# Side-chain substitutions in a nanobody against a MORN repeat-containing protein

A protein surface that mixes charged and aromatic side chains poses an awkward chemical problem. Its rings can be buried against a partner, but nearby charges that lose their water need compensation. The site on this MORN repeat-containing protein was such a surface, formed mostly by β-strands with a few adjoining loops. The binder was a 115-residue nanobody.

All structures and effects on binding described here were computed, and are best read as plausible estimates that no experiment has checked.

Target sequence: MNHYDPHANYDVNYQGRKVGELRKGRYFEGTWEVGYMDGEVFHYNGKPRGKREHLTLTRDDPPGEWTQFELVLQEAEQA

Starting nanobody: QVQLQESGGGLVQPGGSLRLSCAASGSIASFSLVGWYRQPPGKQREWVATIYIGDYTDYADSVKGRFAISRDNAKNTVYLQMNDLKPEDTAVYYCNAYDSYEDSWGQGTQVTVSS

Residues are numbered sequentially along each chain, without an antibody numbering scheme. Each variant was built from and compared with the baseline, the best design up to that point.

## Y98T

In silico, the Y98T variant's affinity declined sharply relative to the baseline. In the nanobody's CDR3, Y98 had rested against target V19, E29 and G30. With threonine there, the complex could not be modelled reliably. A short, branched side chain probably could not span the surface that the ring had covered.

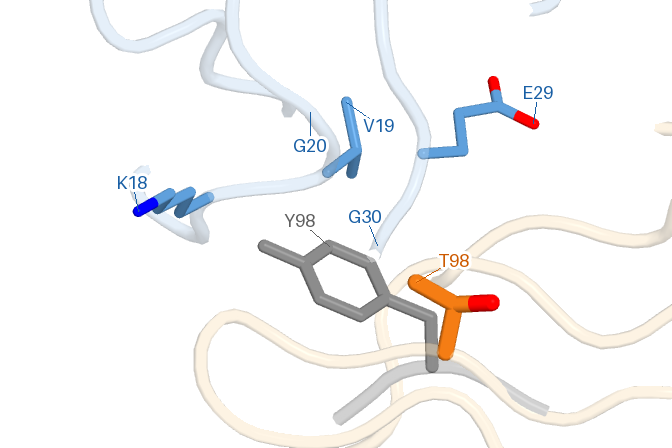
Y98T is laid onto the earlier pose near target V19, E29 and G30, with the old side chain gray, the new one orange and target residues blue. Here and below, any dashes link polar atoms that lie close in one sampled model; a bond that most other predictions lack is treated as absent in the text.

## Y98R

Y98R likely disfavored complex formation, and strongly so. Arginine had the length that threonine lacked and could in principle have paired with target E29, yet no dependable binding geometry emerged. Together, the two substitutions suggested that this patch suited a broad, flat ring better than a short polar group or a flexible cation.

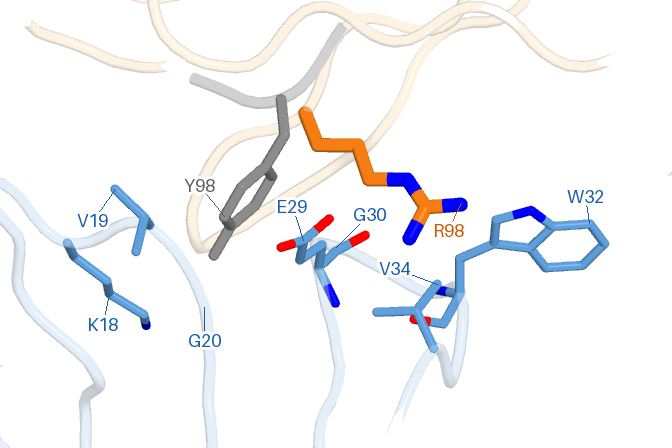
Y98R is laid onto the earlier pose near target V19, E29, G30 and W32.

## L33G

Predicted binding by the L33G variant trailed that of the baseline by a wide margin. The nanobody's L33, in CDR1, had leaned on target E29, and without it the placement of the binder became uncertain. Glycine removes the side chain and frees the backbone, so either lost packing or a looser loop could have been responsible.

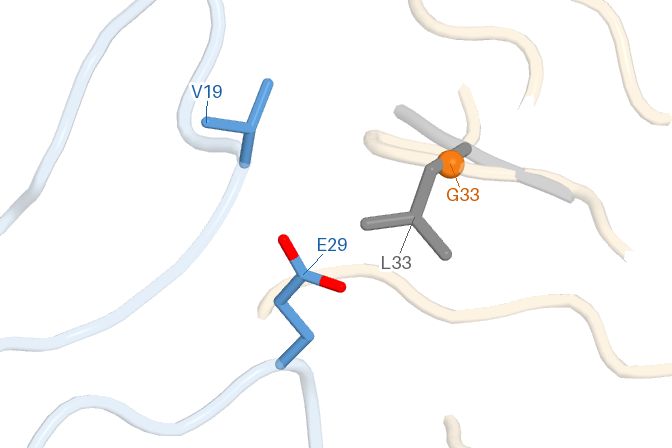
L33G is laid onto the earlier pose beside target V19 and E29.

## S32L/T50Y/Y56G

S32L/T50Y/Y56G was predicted to be highly unfavorable for binding. In CDR1, S32 had hydrogen-bonded to the backbone of target K18 and touched target V19. In CDR2, T50 had only grazed target Y44, whereas Y56 had lain against target Y14, R59, T67 and F69 and hydrogen-bonded to the backbone of target D61. The variant had no reliable pose. Deleting the well-surrounded ring was a plausible cause, but the three substitutions could not be separated.

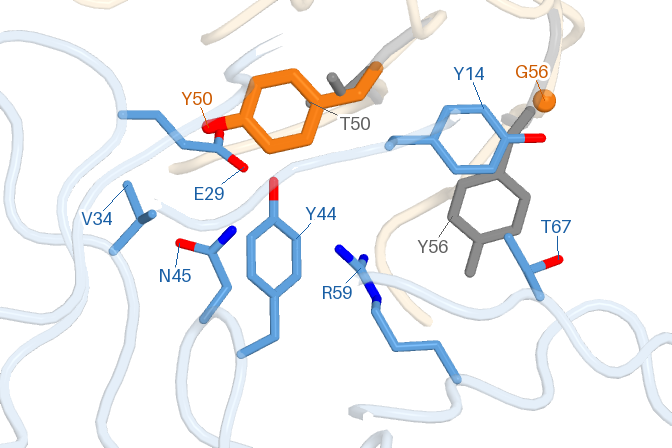
Y56G and T50Y are laid onto the earlier pose near target Y14, Y44, R59 and T67.

## S32T/I53L/D103E

The computed affinity of the S32T/I53L/D103E variant fell far below the baseline. Besides the serine's bond to target K18, the contacts at stake were those of I53 (CDR2) with target R17 and of D103 (CDR3) with target G30 and T31, including hydrogen bonds to the side chain and backbone of T31. Each substitution preserved chemical class while altering branching or length. The complex nevertheless became uncertain, suggesting that exact shape mattered at one or more of these positions.

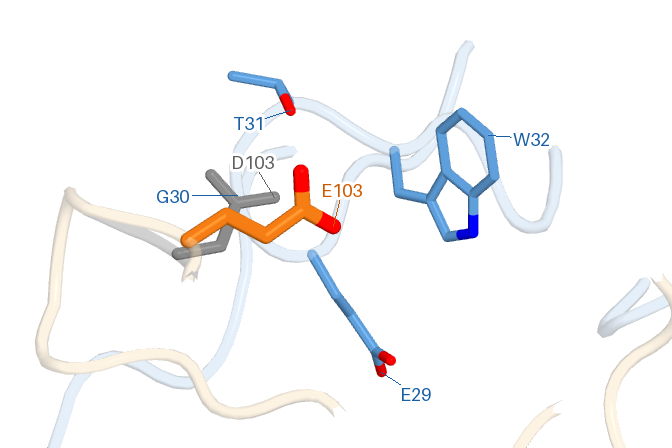
D103E is laid onto the earlier pose near target G30, T31 and W32.

## D58L

D58L likely favored complex formation, and the variant became the baseline. In CDR2, D58 had formed salt bridges with target R49 and R59, but had also pressed against the like-charged target D61. Leucine gave up the salt bridges, kept contact with target D61 and gained packing against target Y44.

Elsewhere, the nanobody lost the hydrogen bond from Y52 to target Y44, the contact of Y56 with target R59, and the backbone hydrogen bond between Y59 and target R49. Relief of repulsion and new nonpolar contact apparently outweighed these losses. Salt bridges can be worth less than they appear, because burying a carboxylate is costly, especially beside another one.

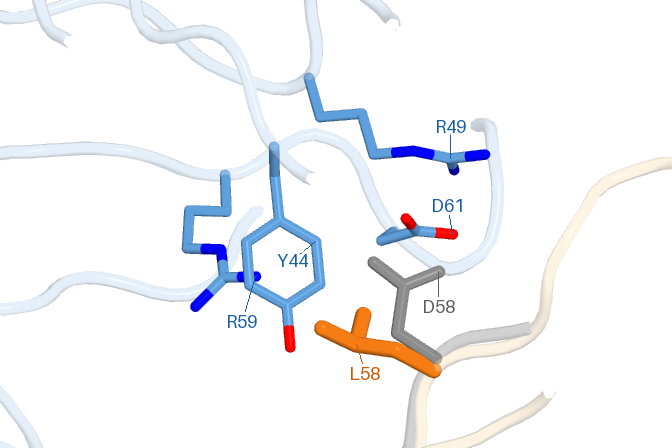
D58L is shown with target Y44, R49, R59 and D61.

## S32D/V34T/G54N

Modelled binding by the S32D/V34T/G54N variant was much weaker than that of the baseline. The nanobody's V34 (CDR1) had made no persistent target contact, and G54 (CDR2) had only brushed target Q15. Aspartate at position 32 could not ordinarily donate a hydrogen bond to the backbone of target K18 as serine could. The other substitutions might have disturbed the loops, however, and without a trustworthy pose the cause remained open.

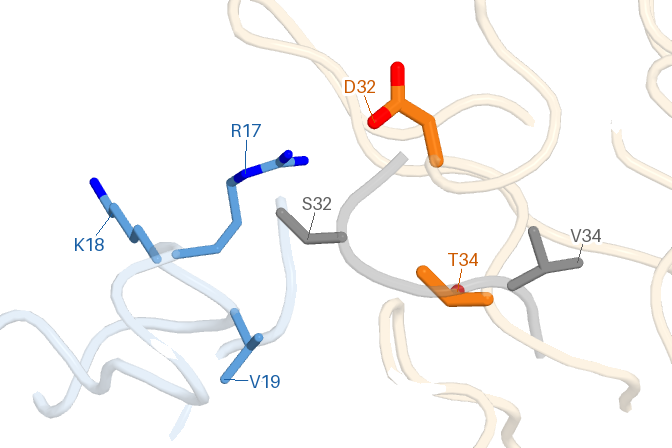
S32D and V34T are laid onto the earlier pose near target R17, K18 and V19.

## Y59R/Y98F/D103E

Y59R/Y98F/D103E was computed to be unfavorable for binding. The nanobody's Y59 (CDR2) had only skimmed target R49 and D61, and arginine found no lasting partner. E103 reproduced the contacts of aspartate with target G30 and T31. F98 still met target V19 but touched K18 in place of E29 and G30, while the framework residue W105 lost contact with target W32. These shifts around CDR3 may have explained the decline, although no single substitution could be blamed.

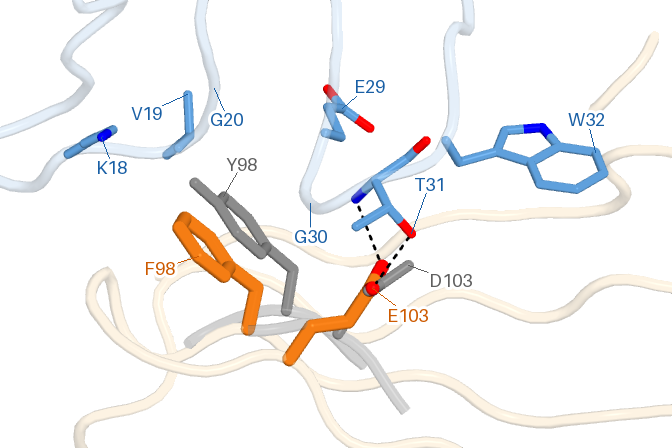
D103E and Y98F are shown with target K18, V19, E29, G30, T31 and W32.

## L58Y

In silico, the L58Y variant's affinity dropped steeply from the baseline. Tyrosine kept the leucine's contacts with target Y44 and D61 and also reached target R59. However, the nanobody's Y52 lost contact with target F69, and its framework D61 lost a salt bridge to target R49. Framework K64 exchanged one like-charged neighbor, target R49, for another, target K47.

The large ring may have displaced its surroundings, though the contacts did not fully explain the size of the loss. Removing the charge at position 58 was evidently not sufficient, and the shape of the replacement also seemed to matter.

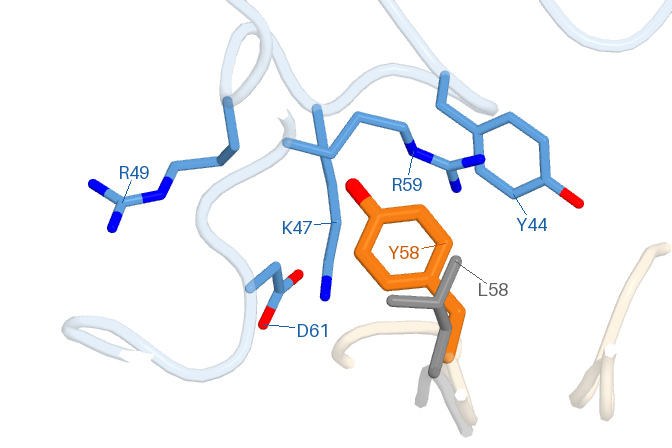
L58Y is shown with target Y44, K47, R49, R59 and D61.

## Y56W/Y98L/S100E

Y56W/Y98L/S100E likely hindered complex formation severely. It enlarged the ring that lay among target Y14, D61, T67 and F69, and removed the one covering target V19, E29 and G30. It also replaced S100 in CDR3, which had touched target K18 and hydrogen-bonded to its backbone. Glutamate might have attracted that lysine, but no credible complex was obtained, and any of the substitutions could have been the reason.

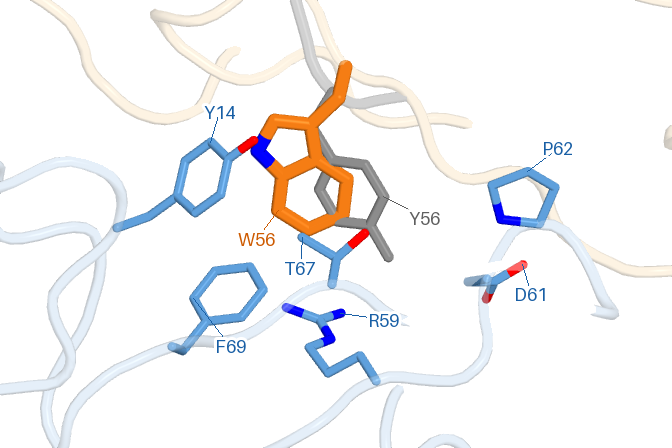
Y56W is laid onto the earlier pose among target Y14, R59, D61, T67 and F69.

## T50R

Predicted binding by the T50R variant fell short of the baseline. In the D58L background, the nanobody's T50 had hydrogen-bonded to target Y44. Arginine traded this bond for a salt bridge with target E29, while nanobody Y52 lost contact with target F69 and nanobody D61 lost its salt bridge to target R49. The new ion pair apparently did not repay the cost of fitting a long, charged side chain into the interface.

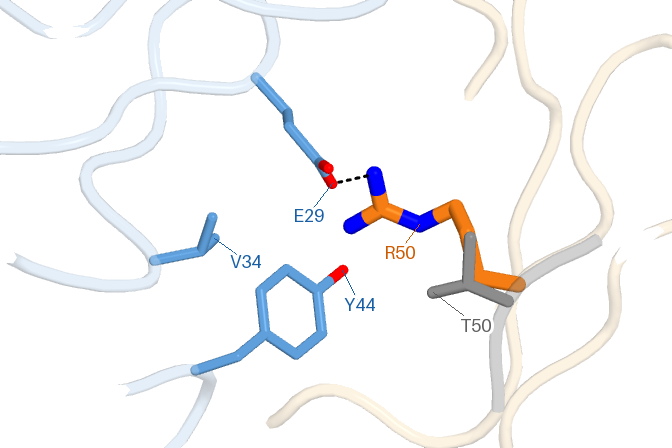
T50R is shown with target E29, V34 and Y44.

## S32F

S32F was predicted to be strongly detrimental to binding. The variant could not be placed on the target with confidence, and here the serine alone had changed. Phenylalanine had no hydroxyl for the backbone of target K18 and needed much more room beside target V19. A need for a very small hydrogen-bond donor would fit this result and the earlier combinations containing leucine, threonine or aspartate.

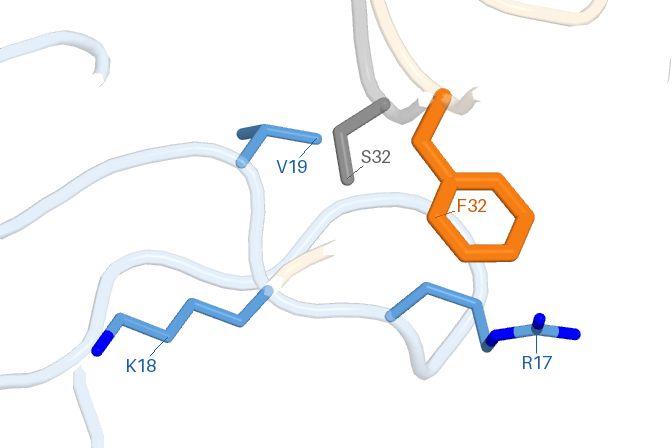
S32F is shown with target R17, K18 and V19.

## S30T/F31W/Y56V

The modelled affinity of the S30T/F31W/Y56V variant lay far below the baseline. In CDR1, the backbone of S30 had hydrogen-bonded to target R17, which F31 had touched lightly. Neither replacement kept a stable contact. The nanobody adopted a different pose, with V56 against target R17 and V19, away from the tyrosine's site by target Y14, T67 and F69. This was consistent with Y56 acting as an anchor, although the CDR1 substitutions could have contributed.

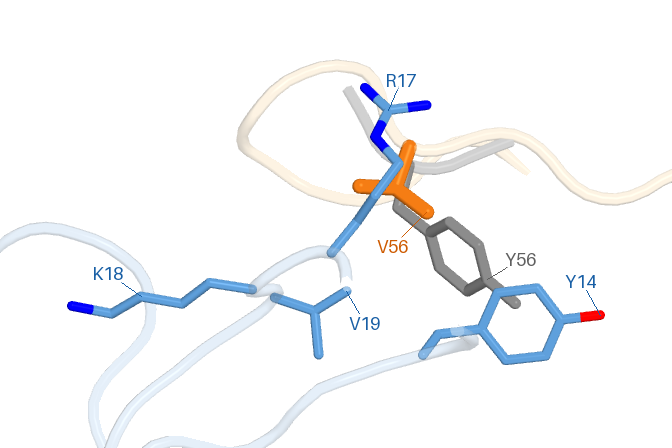
Y56V is shown near target Y14, R17, K18 and V19, with the old binder laid onto the new pose.

## S30F/Y52L/Y56H

S30F/Y52L/Y56H likely disfavored complex formation to a large degree. In CDR2, Y52 had set its ring against target Y14, V19 and F69 and hydrogen-bonded to target E29 and R59. Leucine could supply only nonpolar contact, and histidine offered a smaller, more polar ring at position 56. With both tyrosines and S30 replaced together, the pose was unresolved and their separate contributions unknown.

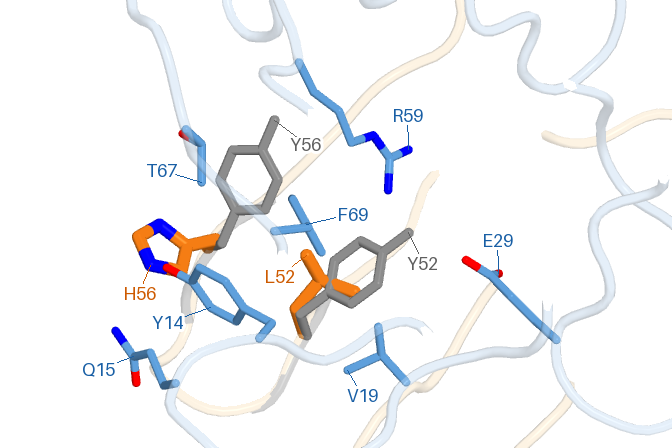
Y56H and Y52L are laid onto the earlier pose near target Y14, V19, E29, R59 and F69.

## S32Q/Y52I/T57F

Computed binding by the S32Q/Y52I/T57F variant lagged far behind the baseline, and no reliable complex emerged. The nanobody's T57 (CDR2) had made only glancing contact with target D61 and P62, so the other substitutions were the likelier causes. Glutamine could still donate a hydrogen bond but was probably too long for the site by target K18. Isoleucine had no polar group to offer target E29 and R59.

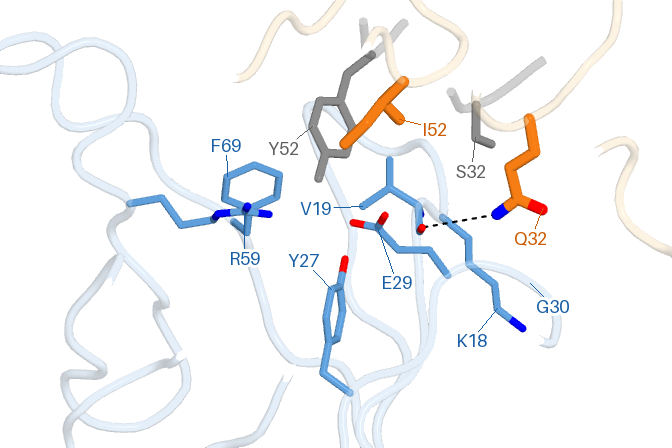
Y52I and S32Q are shown with target K18, V19, E29, R59 and F69.

## S30A/T57F/L58Y

S30A/T57F/L58Y was expected to be very unfavorable for binding. In the nanobody, A30 retained the backbone hydrogen bond to target R17, and F57 remained at the fringe of target D61 and P62. Y58 lay against target Y44, R59 and D61 and hydrogen-bonded to the first two. These added contacts did not explain the decline, but the result agreed with that of L58Y alone.

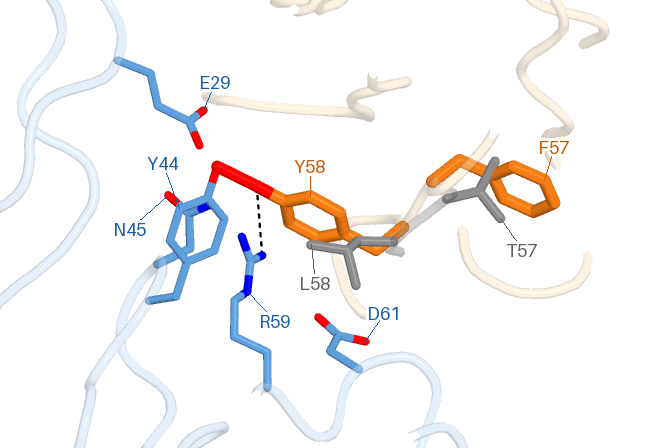
L58Y and T57F are shown with target Y44, N45, R59 and D61.

## S30N/T57Y/L58V

In silico, the S30N/T57Y/L58V variant's affinity improved over the baseline, and its substitutions were kept. In the nanobody, N30 preserved the backbone hydrogen bond to target R17, Y57 made no lasting target contact, and V58 touched target Y44 and D61 as leucine had. Nanobody Y52 regained its hydrogen bond to target Y44 while losing contact with target F69. The smaller valine may have let Y52 settle differently, but none of the three substitutions was tested alone.

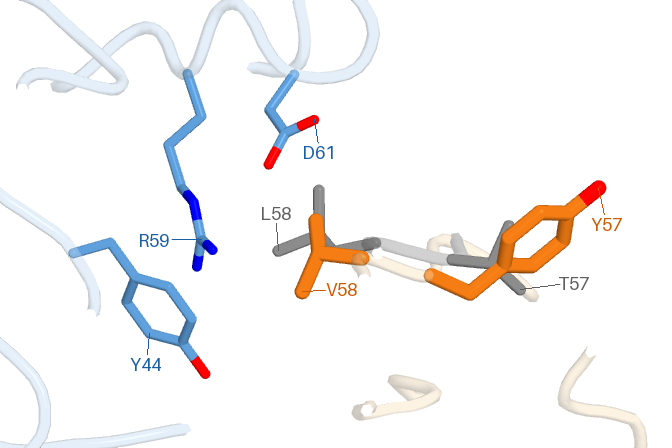
L58V and T57Y are shown with target Y44, R59 and D61.

## The resulting design

The best design carried S30N/T57Y/D58V relative to the start, position 58 having passed through leucine. It was predicted to bind far better than the starting nanobody, with a confidently modelled interface.

Final nanobody: QVQLQESGGGLVQPGGSLRLSCAASGSIANFSLVGWYRQPPGKQREWVATIYIGDYYVYADSVKGRFAISRDNAKNTVYLQMNDLKPEDTAVYYCNAYDSYEDSWGQGTQVTVSS

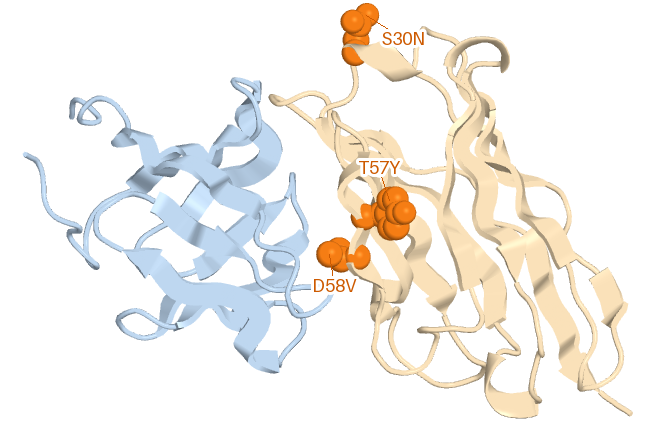
The whole final complex is shown with the target pale blue, the binder pale orange and the side chains that differ from the start as orange spheres.

## What the target asked of a binder

The predictions favored a tyrosine-rich interface. Binder Y98 covered target V19, E29 and G30, with binder L33 alongside, and single substitutions supported both. Binder Y52 combined ring packing with hydrogen bonds to target E29, Y44 and R59, while binder Y56 lay among target Y14, R59, T67 and F69. The evidence for these two came from their contacts and from combined substitutions.

Small polar side chains appeared to suit the target's backbone, with binder S32 and S100 bonding to target K18 and binder D103 to target T31. On the nanobody framework, Y37, R45 and W105 met target W32, and W47 met target Y44 and N45, although these positions were never varied.

At binder position 58, beside target Y44 and D61, the predictions favored an uncharged aliphatic residue, leucine or valine, over aspartate or tyrosine. They argued against bulk at position 32, glycine at 33, arginine at 50, and threonine or arginine at 98. Overall, they favored side chains that fitted the available space over those that merely added a salt bridge or another contact.